# Design review: an antibody Fv against a Nitrospinota GIY-YIG protein

A tyrosine near the end of the target sequence stands out in this site, touched by both antibody chains. It belongs to a GIY-YIG domain-containing protein from a Nitrospinota bacterium. All structures here are computed, and each edit's effect is inferred from the predicted interface rather than measured.

Target: MTDSGLYAIVLSLSRPKRVKVGKRGVSDFEKGTYIYIGSGRRNLSKRIARHKRSEKTFRWHIDYFRNHCRWVGALVYTDIVDECELAMRIEKAISGARHHKRFGASDCRCKGHLVFTGVTAEAAMRMIEYKI

Starting Fv: VH: EVQLVESGGGLVKPGGSLKLSCTASGFTFSKFHMSWVRQTPEKRLEWVAFIQNFNINKYYPDTVKGRFTISRDNAENTLYLQMSSLKSEDTAIYYCARVKKLQLDYWGLGTTLTVSS VL: DIQMTQSPSSLSASLGGRVTITCKASQDVLNFLAWYQHKPGKGPRLLIHYARKLHPGIPSRFSGSGSGRDYSFSISNLEPEDVATYYCLQEYKGYSFGAGTKLELK

The predicted pose of the binder on its target:
């Protein structure tokens, strides 16, 4: 293992929030469960650890949203190489939606890499683990 | 063929510490989550610890939280359970189990821990 | 913690017969429930997952049903190799096993 792969970060938002997300501007986030999909090459573990930390220099869309949420967990995938494929499969597995179009999708053309669901974070994580 | 071989069991006094190991073969270790489950002298099965395929998420029941630490070395295909502050009720056969899509689909034969004065 | 109440603790049945074992969870486990067979000297064997899905290689005479908090497991056309202890397991929040059901043949 070369510390490389895709990840799915599971976050829980306990109340609705208005968040300024860098250059995207202010967005409204519903109470619920959010799954953020990303990747790492030779730094996967460090990147996941960075997302978990509250203190950091903000660089990505997710950084502006992360601290409003409870960290639930992360899942790692080494057999799936396409972030957009993983996002689509997760969306299907949890009957989710990608309300924040193009979130985290700077180098692809899919709907985005942030999936929302009203299902609890624990249930969502189990559905993802079982179906994917 | 999938194999999981536990080792490191033994006799320990209350309050003591012990580290269990589980060596995996026959599958790509880093693709699977892993778990420890124990069987008590009363023949009950009790989940003890869970670790995702990387050293990222670890889960424990309240009975061992703070006393037991699960870890893994994916380069060495080895799962660990570090146990401290051992109690007589920790006496059990400890099984290493592979997790696939939440399921404990392969188990080792176990290693015995006895905690006794 | 989710507690699993498994019934009965033991069963005696005839070859070719049918048995049913039940498990009740202390809260909804959303079908994240499995059934295991355990024979002395071996690790437990997965039979049923996601409440009702047969694990590959397991005969169709094993079946599972239920939802929410209430789950059932059945063996039909009992064979001598079915003598074992059977456990339910919830997989929704950590893992919690039922106390087991020992199956014997008459």
């Amino acid at each position: 293992m070369t510390d490389s792969g895709l990840y799915a970060i599971v976050l829980s938002l306990s109340r609705p929030k208005r968040v300024k997300v860098g250059k995207r501007g202010v967005s409204d986030f519903e109470k619920g469960t959010y799954i953020y999909i990303g990747s790492g090459r030779r730094n996967l573990s460090k990147r996941i650890a960075r997302h978990k930390r509250s203190e950091k220099t903000f660089r990505w869309h997710i950084d502006y949203f992360r601290n409003h949420c409870r960290w639930v967990g992360a899942l790692v995938y080494t057999d799936i190489v396409d972030e957009c494929e993983l996002a689509m499969r997760i969306e299907k597995a949890i009957s989710g939606a990608r309300h924040h179009k193009r979130f985290g999708a700077s180098d692809c053309r899919c709907k985005g890499h942030l999936v929302f669901t009203g299902v609890t974070a624990e249930a969502a994580m189990r559905m993802i683990e079982y179906k994917i | 063929e999938v194999q999981l071989v536990e080792s490191g069991g033994g006799l320990v006094k209350p309050g003591g510490s012990l580290k269990l190991s589980c060596t995996a073969s026959g599958f790509t270790f880093s693709k699977f989550h892993m778990s420890w489950v124990r069987q008590t002298p009363e023949k009950r099965l009790e989940w003890v610890a869970f670790i995702q395929n990387f050293n990222i998420n670890k889960y424990y029941p309240d009975t061992v939280k703070g006393r037991f630490t699960i870890s893994r070395d994916n380069a060495e295909n080895t799962l660990y359970l570090q146990m401290s502050s051992l109690k007589s009720e920790d006496t059990a056969i400890y099984y290493c189990a592979r997790v696939k899509k939440l399921q404990l689909d392969y188990w080792g034969l176990g290693t015995t821990l006895t905690v006794s004065s | 913690d989710i507690q699993m109440t498994q019934s009965p603790s033991s069963l005696s049945a005839s070859l070719g017969g049918r048995v049913t074992i039940t498990c009740k969870a202390s809260q909804d486990v959303l079908n994240f429930l499995a059934w295991y067979q355990h024979k002395p000297g071996k690790g437990p064997r997965l039979l049923i997952h996601y409440a009702r899905k047969l694990h590959p290689g397991i005969p169709s005479r094993f079946s599972g049903s239920g939802s929410g908090r209430d789950y059932s497991f059945s063996i039909s056309n009992l064979e001598p190799e079915d003598v074992a202890t059977y456990y339910c397991l919830q997989e929704y929040k950590g893992y919690s096993f039922g106390a087991g059901t020992k199956l014997e043949l008459k």

Binder residues are marked HC (heavy chain) or LC (light chain) and numbered sequentially along each chain; unmarked residues are the target's. Initially, HC CDR3 and the LC loops meet the helix bearing R126 and Y130, while HC CDR2 covers L44, I48 and the strand through A74 and V76. Each variant is compared with the reference, the best design so far.

## 1. HC I56N/L102D

This variant is predicted to engage the target far less strongly than the starting reference. HC I56 normally rests against I48, and HC L102 against R126 and E129. The variant cannot be placed reliably, so lost hydrophobic packing is only a plausible explanation.

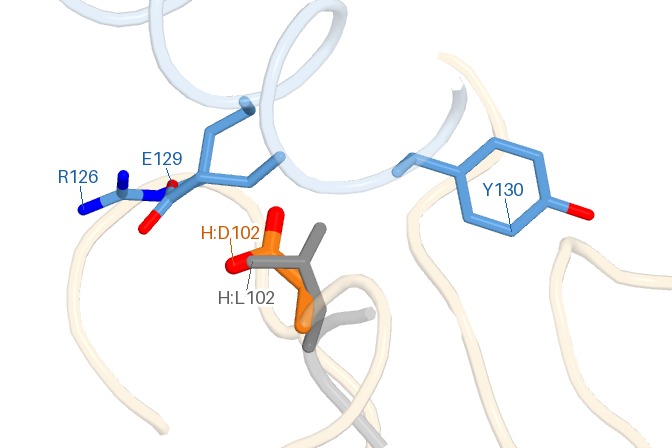
HC L102D overlaid on the reference pose near R126, E129 and Y130, with the old side chain gray, the new orange and target residues blue. These views use one predicted model apiece and draw its polar contacts as dashes; the discussion ignores those that don't recur across predictions.

## 2. HC K31I/I56F and LC Y92T

In the prediction, this form performs far worse than the reference. It replaces HC K31, which forms a salt bridge with D79, HC I56 beside I48, and LC Y92, whose ring lies against A123 and R126. No dependable binding geometry emerges to show which loss matters.

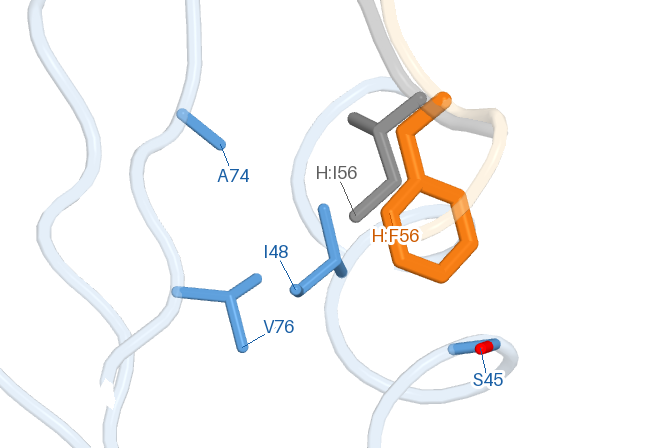
HC I56F overlaid on the reference pose near S45, I48, A74 and V76.

## 3. HC F54E/I56L and LC K53Q

This variant is expected to associate less readily than the reference. HC E54 keeps V76 but trades L44 for T78, HC L56 shifts from I48 to V76, and HC Q52 loses its hydrogen bond to the A74 backbone. LC Q53 gains a hydrogen bond to Y130. Disturbing the hydrophobic patch, particularly with a charge, may outweigh that gain.

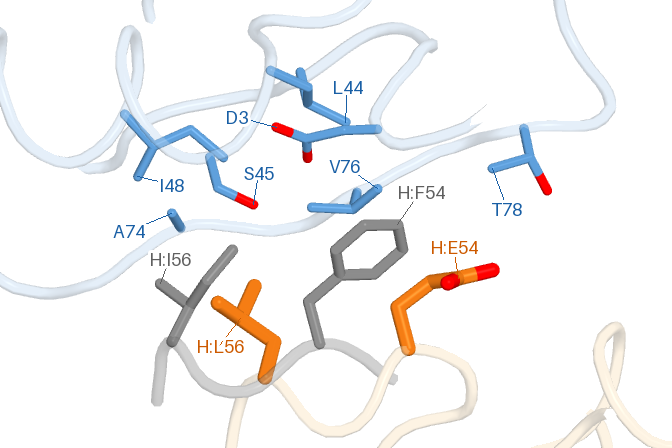
HC F54E/I56L near L44, I48, A74, V76 and T78.

## 4. HC K101R and LC K53N

The computed outcome is positive for binding, and both edits enter the reference. HC R101 lies against Y130 as the lysine did. LC N53 hydrogen-bonds to Y130, which LC K53 only grazed, and HC L102 now reaches it too. Fuller enclosure of the tyrosine probably helps, though neither edit is tested alone.

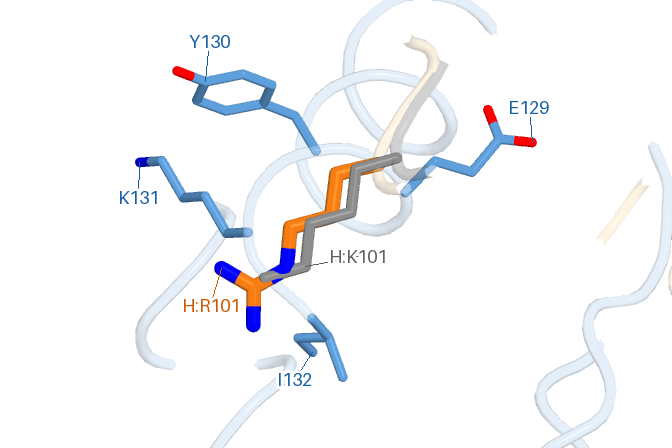
HC K101R near E129, Y130, K131 and I132.

## 5. HC K31F/N57W and LC H49M/Y92W

Predicted binding after these edits is reduced. HC F31 adds contact with T78, and LC W92 preserves the tyrosine's contacts. HC W57 exchanges a hydrogen bond to the A74 backbone for packing against I48 and V76, while LC M49 gives up the histidine's hydrogen bond and packing with Y130. Added bulk apparently fails to repay those losses.

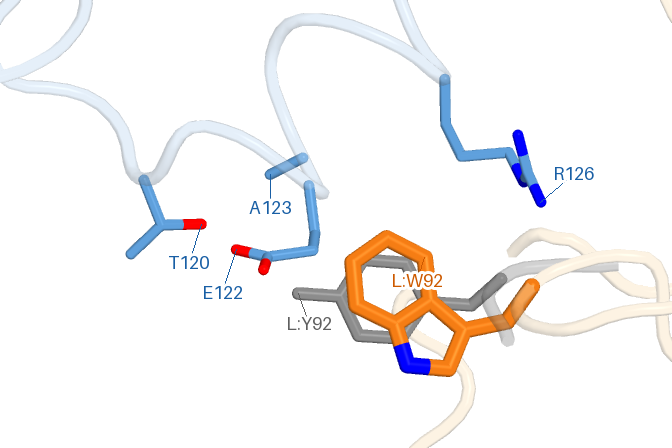
LC Y92W near E122, A123 and R126.

## 6. HC K31S and LC Y50F/Y92F

This binder is a stronger predicted hit and becomes the reference. HC S31 hydrogen-bonds to T78, replacing the lysine's contact with D79. LC F50 still meets Y130, and LC F92 keeps E122, A123 and R126, including a backbone hydrogen bond to R126. Both tyrosine hydroxyls therefore look dispensable.

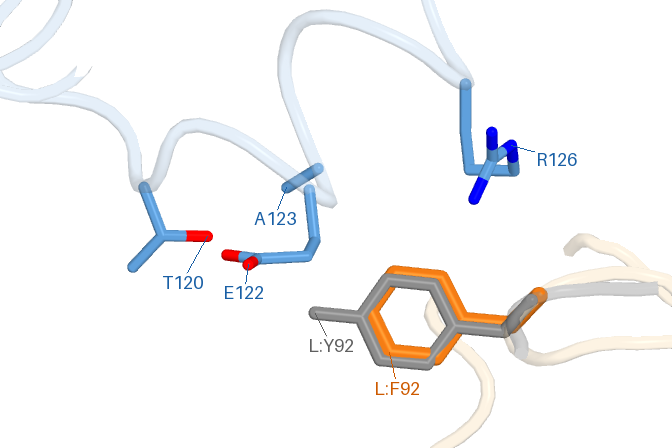
LC Y92F near E122, A123 and R126.

## 7. HC Q52M/N57H/R101S/Q103L

The modelled variant engages the target far less strongly than the reference and finds no trustworthy placement. HC N57 and HC Q103 only brush the target in the reference. Losing the HC Q52 hydrogen bond to the A74 backbone, or HC R101 packing against Y130, seems the likelier cause.

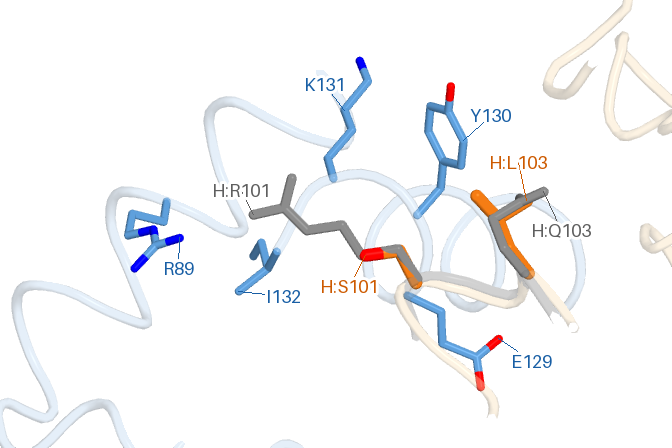
HC R101S/Q103L near R89, Y130 and I132.

## 8. HC S31P/L102R and LC F50Y

This form is predicted to perform on a par with the reference, which stays. HC P31 loses the T78 hydrogen bond, while LC Y50 keeps Y130. HC R102 lets go of E129 and Y130 and sits against the similarly charged R126. HC R101 is no longer close to R89, perhaps a compensation, but the contacts do not fully explain the tie.

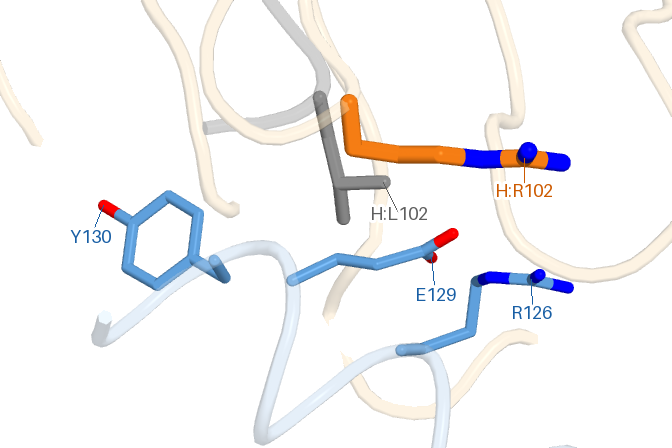
HC L102R near R126, E129 and Y130.

## 9. HC S31L/R101Y and LC H49F

This variant is expected to associate far less readily than the reference. HC L31 and LC F49 cannot make their predecessors' side-chain hydrogen bonds to T78 and Y130, and HC Y101 replaces a flexible neighbor of Y130 with a rigid ring. Its placement is too uncertain to confirm any of these as the cause.

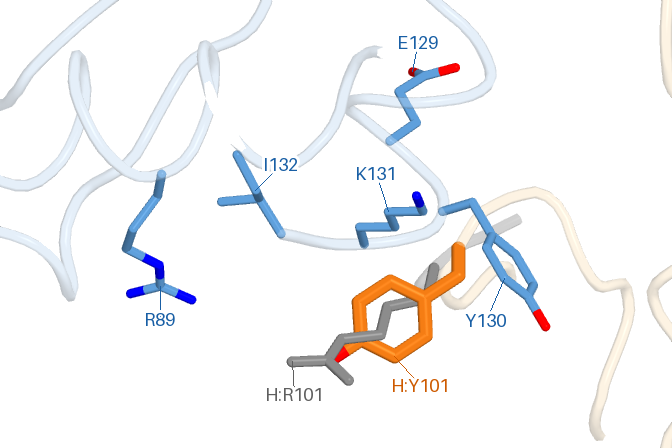
HC R101Y near R89, Y130 and I132.

## 10. HC F54L/N57E/Q103K and LC E91L

The computed effect on binding is positive, and all four edits are kept. HC L54 releases L44 but holds V76 and T78. HC E57 hydrogen-bonds to the A74 backbone, the LC L91 backbone bonds to R126, and HC K103 makes no lasting contact.

Elsewhere, HC S31 loses its T78 bond and HC I56 gains S45. HC R101 leaves R89, bonds to the Y130 backbone and reaches I132. The benefit may come from a better fit across the site.

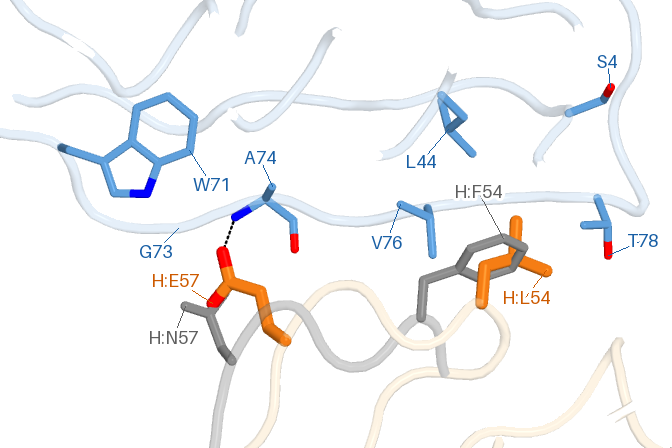
HC F54L/N57E near L44, A74, V76 and T78.

## 11. HC Y59I/R101L and LC H49I

Predicted binding is sharply reduced. HC L101 keeps I132 but loses both packing and hydrogen bonding with Y130, and LC I49 merely grazes the tyrosine that the histidine held. HC Y59 has only a marginal M125 contact to lose, so the loosened grip on Y130 is the probable cause.

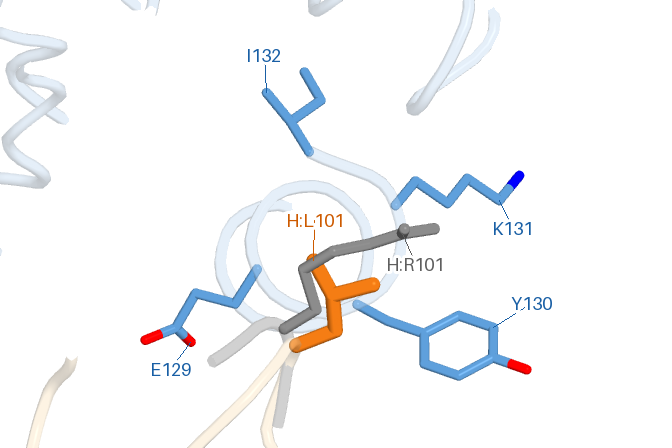
HC R101L near Y130, K131 and I132.

## 12. HC I56V and LC F50Y/Y95W

This binder is a comparable predicted hit, so the reference stands. HC V56 loses S45 but keeps I48 and V76, suggesting that a smaller branched side chain suffices. LC Y50 retains Y130, and neither ring at LC position 95 contacts the target consistently.

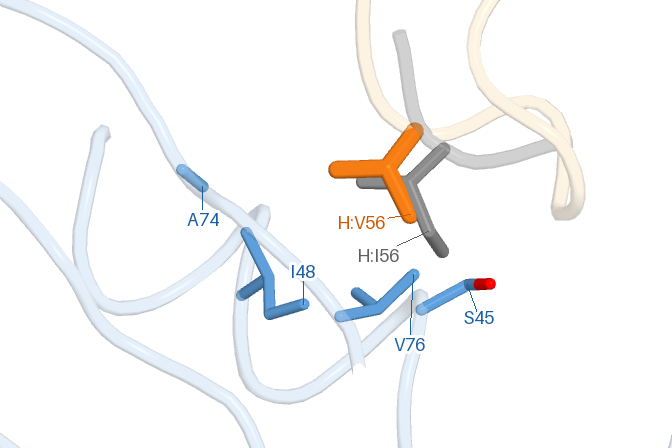
HC I56V near S45, I48, A74 and V76.

## 13. HC H33N/I56V and LC Y95W

This variant is predicted to engage about as strongly as the reference and is not adopted. HC V56 here retains S45, I48 and V76, again supporting valine as a substitute. The other positions make no persistent contact before or after editing.

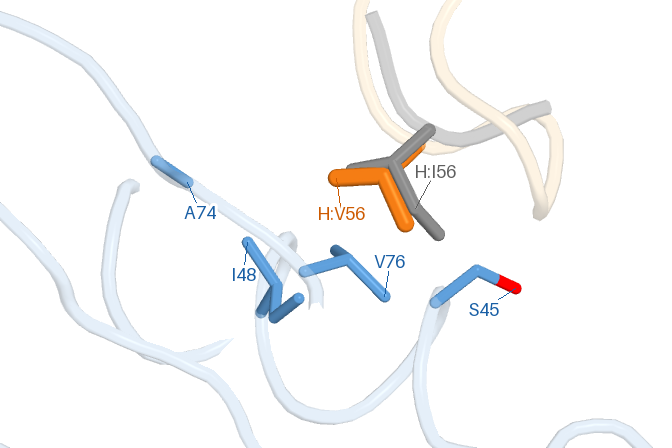
HC I56V with S45, I48, A74 and V76.

## 14. HC N55S/K58I/K100N

In the prediction, this form performs better and becomes the reference. None of the new side chains holds the target steadily, and the HC K100 salt bridge with D79 disappears. Neighboring HC R101 gains a hydrogen bond to the K131 backbone. An indirect adjustment of the loop is possible, but the edited residues' own contacts do not explain the gain.

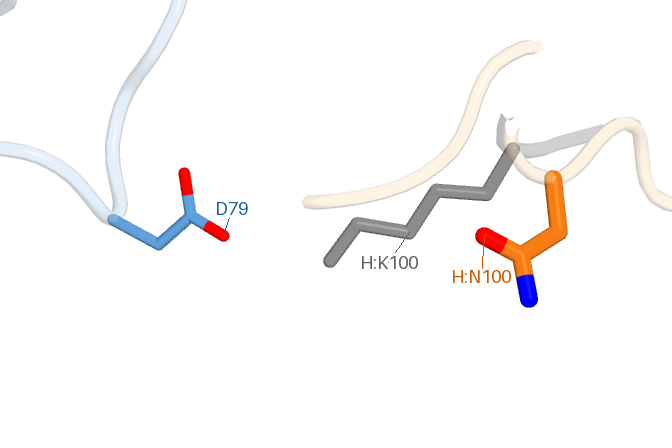
HC K100N with D79.

## What the predictions favor

Variant 14 is the best design, with far better predicted binding than the start. It carries HC K31S/F54L/N55S/N57E/K58I/K100N/K101R/Q103K and LC Y50F/K53N/E91L/Y92F.

Final Fv: VH: EVQLVESGGGLVKPGGSLKLSCTASGFTFSSFHMSWVRQTPEKRLEWVAFIQNLSIEIYYPDTVKGRFTISRDNAENTLYLQMSSLKSEDTAIYYCARVNRLKLDYWGLGTTLTVSS VL: DIQMTQSPSSLSASLGGRVTITCKASQDVLNFLAWYQHKPGKGPRLLIHFARNLHPGIPSRFSGSGSGRDYSFSISNLEPEDVATYYCLQLFKGYSFGAGTKLELK

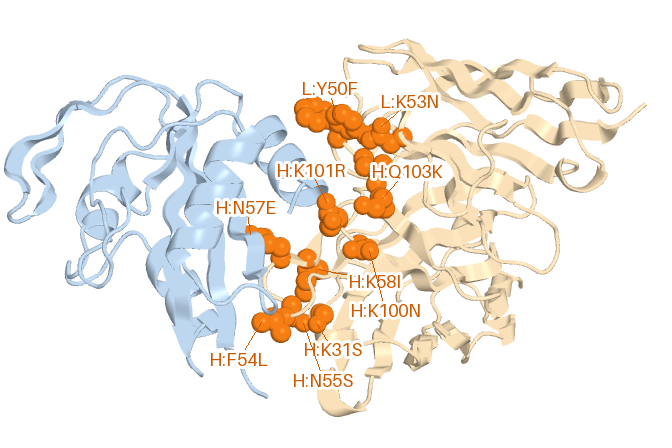
The final complex, with the target pale blue, the binder pale orange and side chains that differ from the start as orange spheres.

Every variant combines edits, so individual preferences remain inferences. The predictions favor surrounding Y130 with packing and hydrogen bonds: arginine at HC 101, histidine at framework position LC 49, asparagine at LC 53 and phenylalanine or tyrosine at LC 50. Aromatic rings at LC 32 and LC 92 cover the helix around R126, alongside leucine at HC 102, where arginine also appears tolerated.

Around V76, they favor a hydrophobic residue at HC 54 and isoleucine or valine at HC 56, with HC Q52 and HC E57 bonding to the A74 backbone. Salt bridges to D79 appear unnecessary. They disfavor combinations that put an acid at HC 54 or HC 102, place asparagine or phenylalanine at HC 56, replace LC H49, or remove the long basic side chain at HC 101.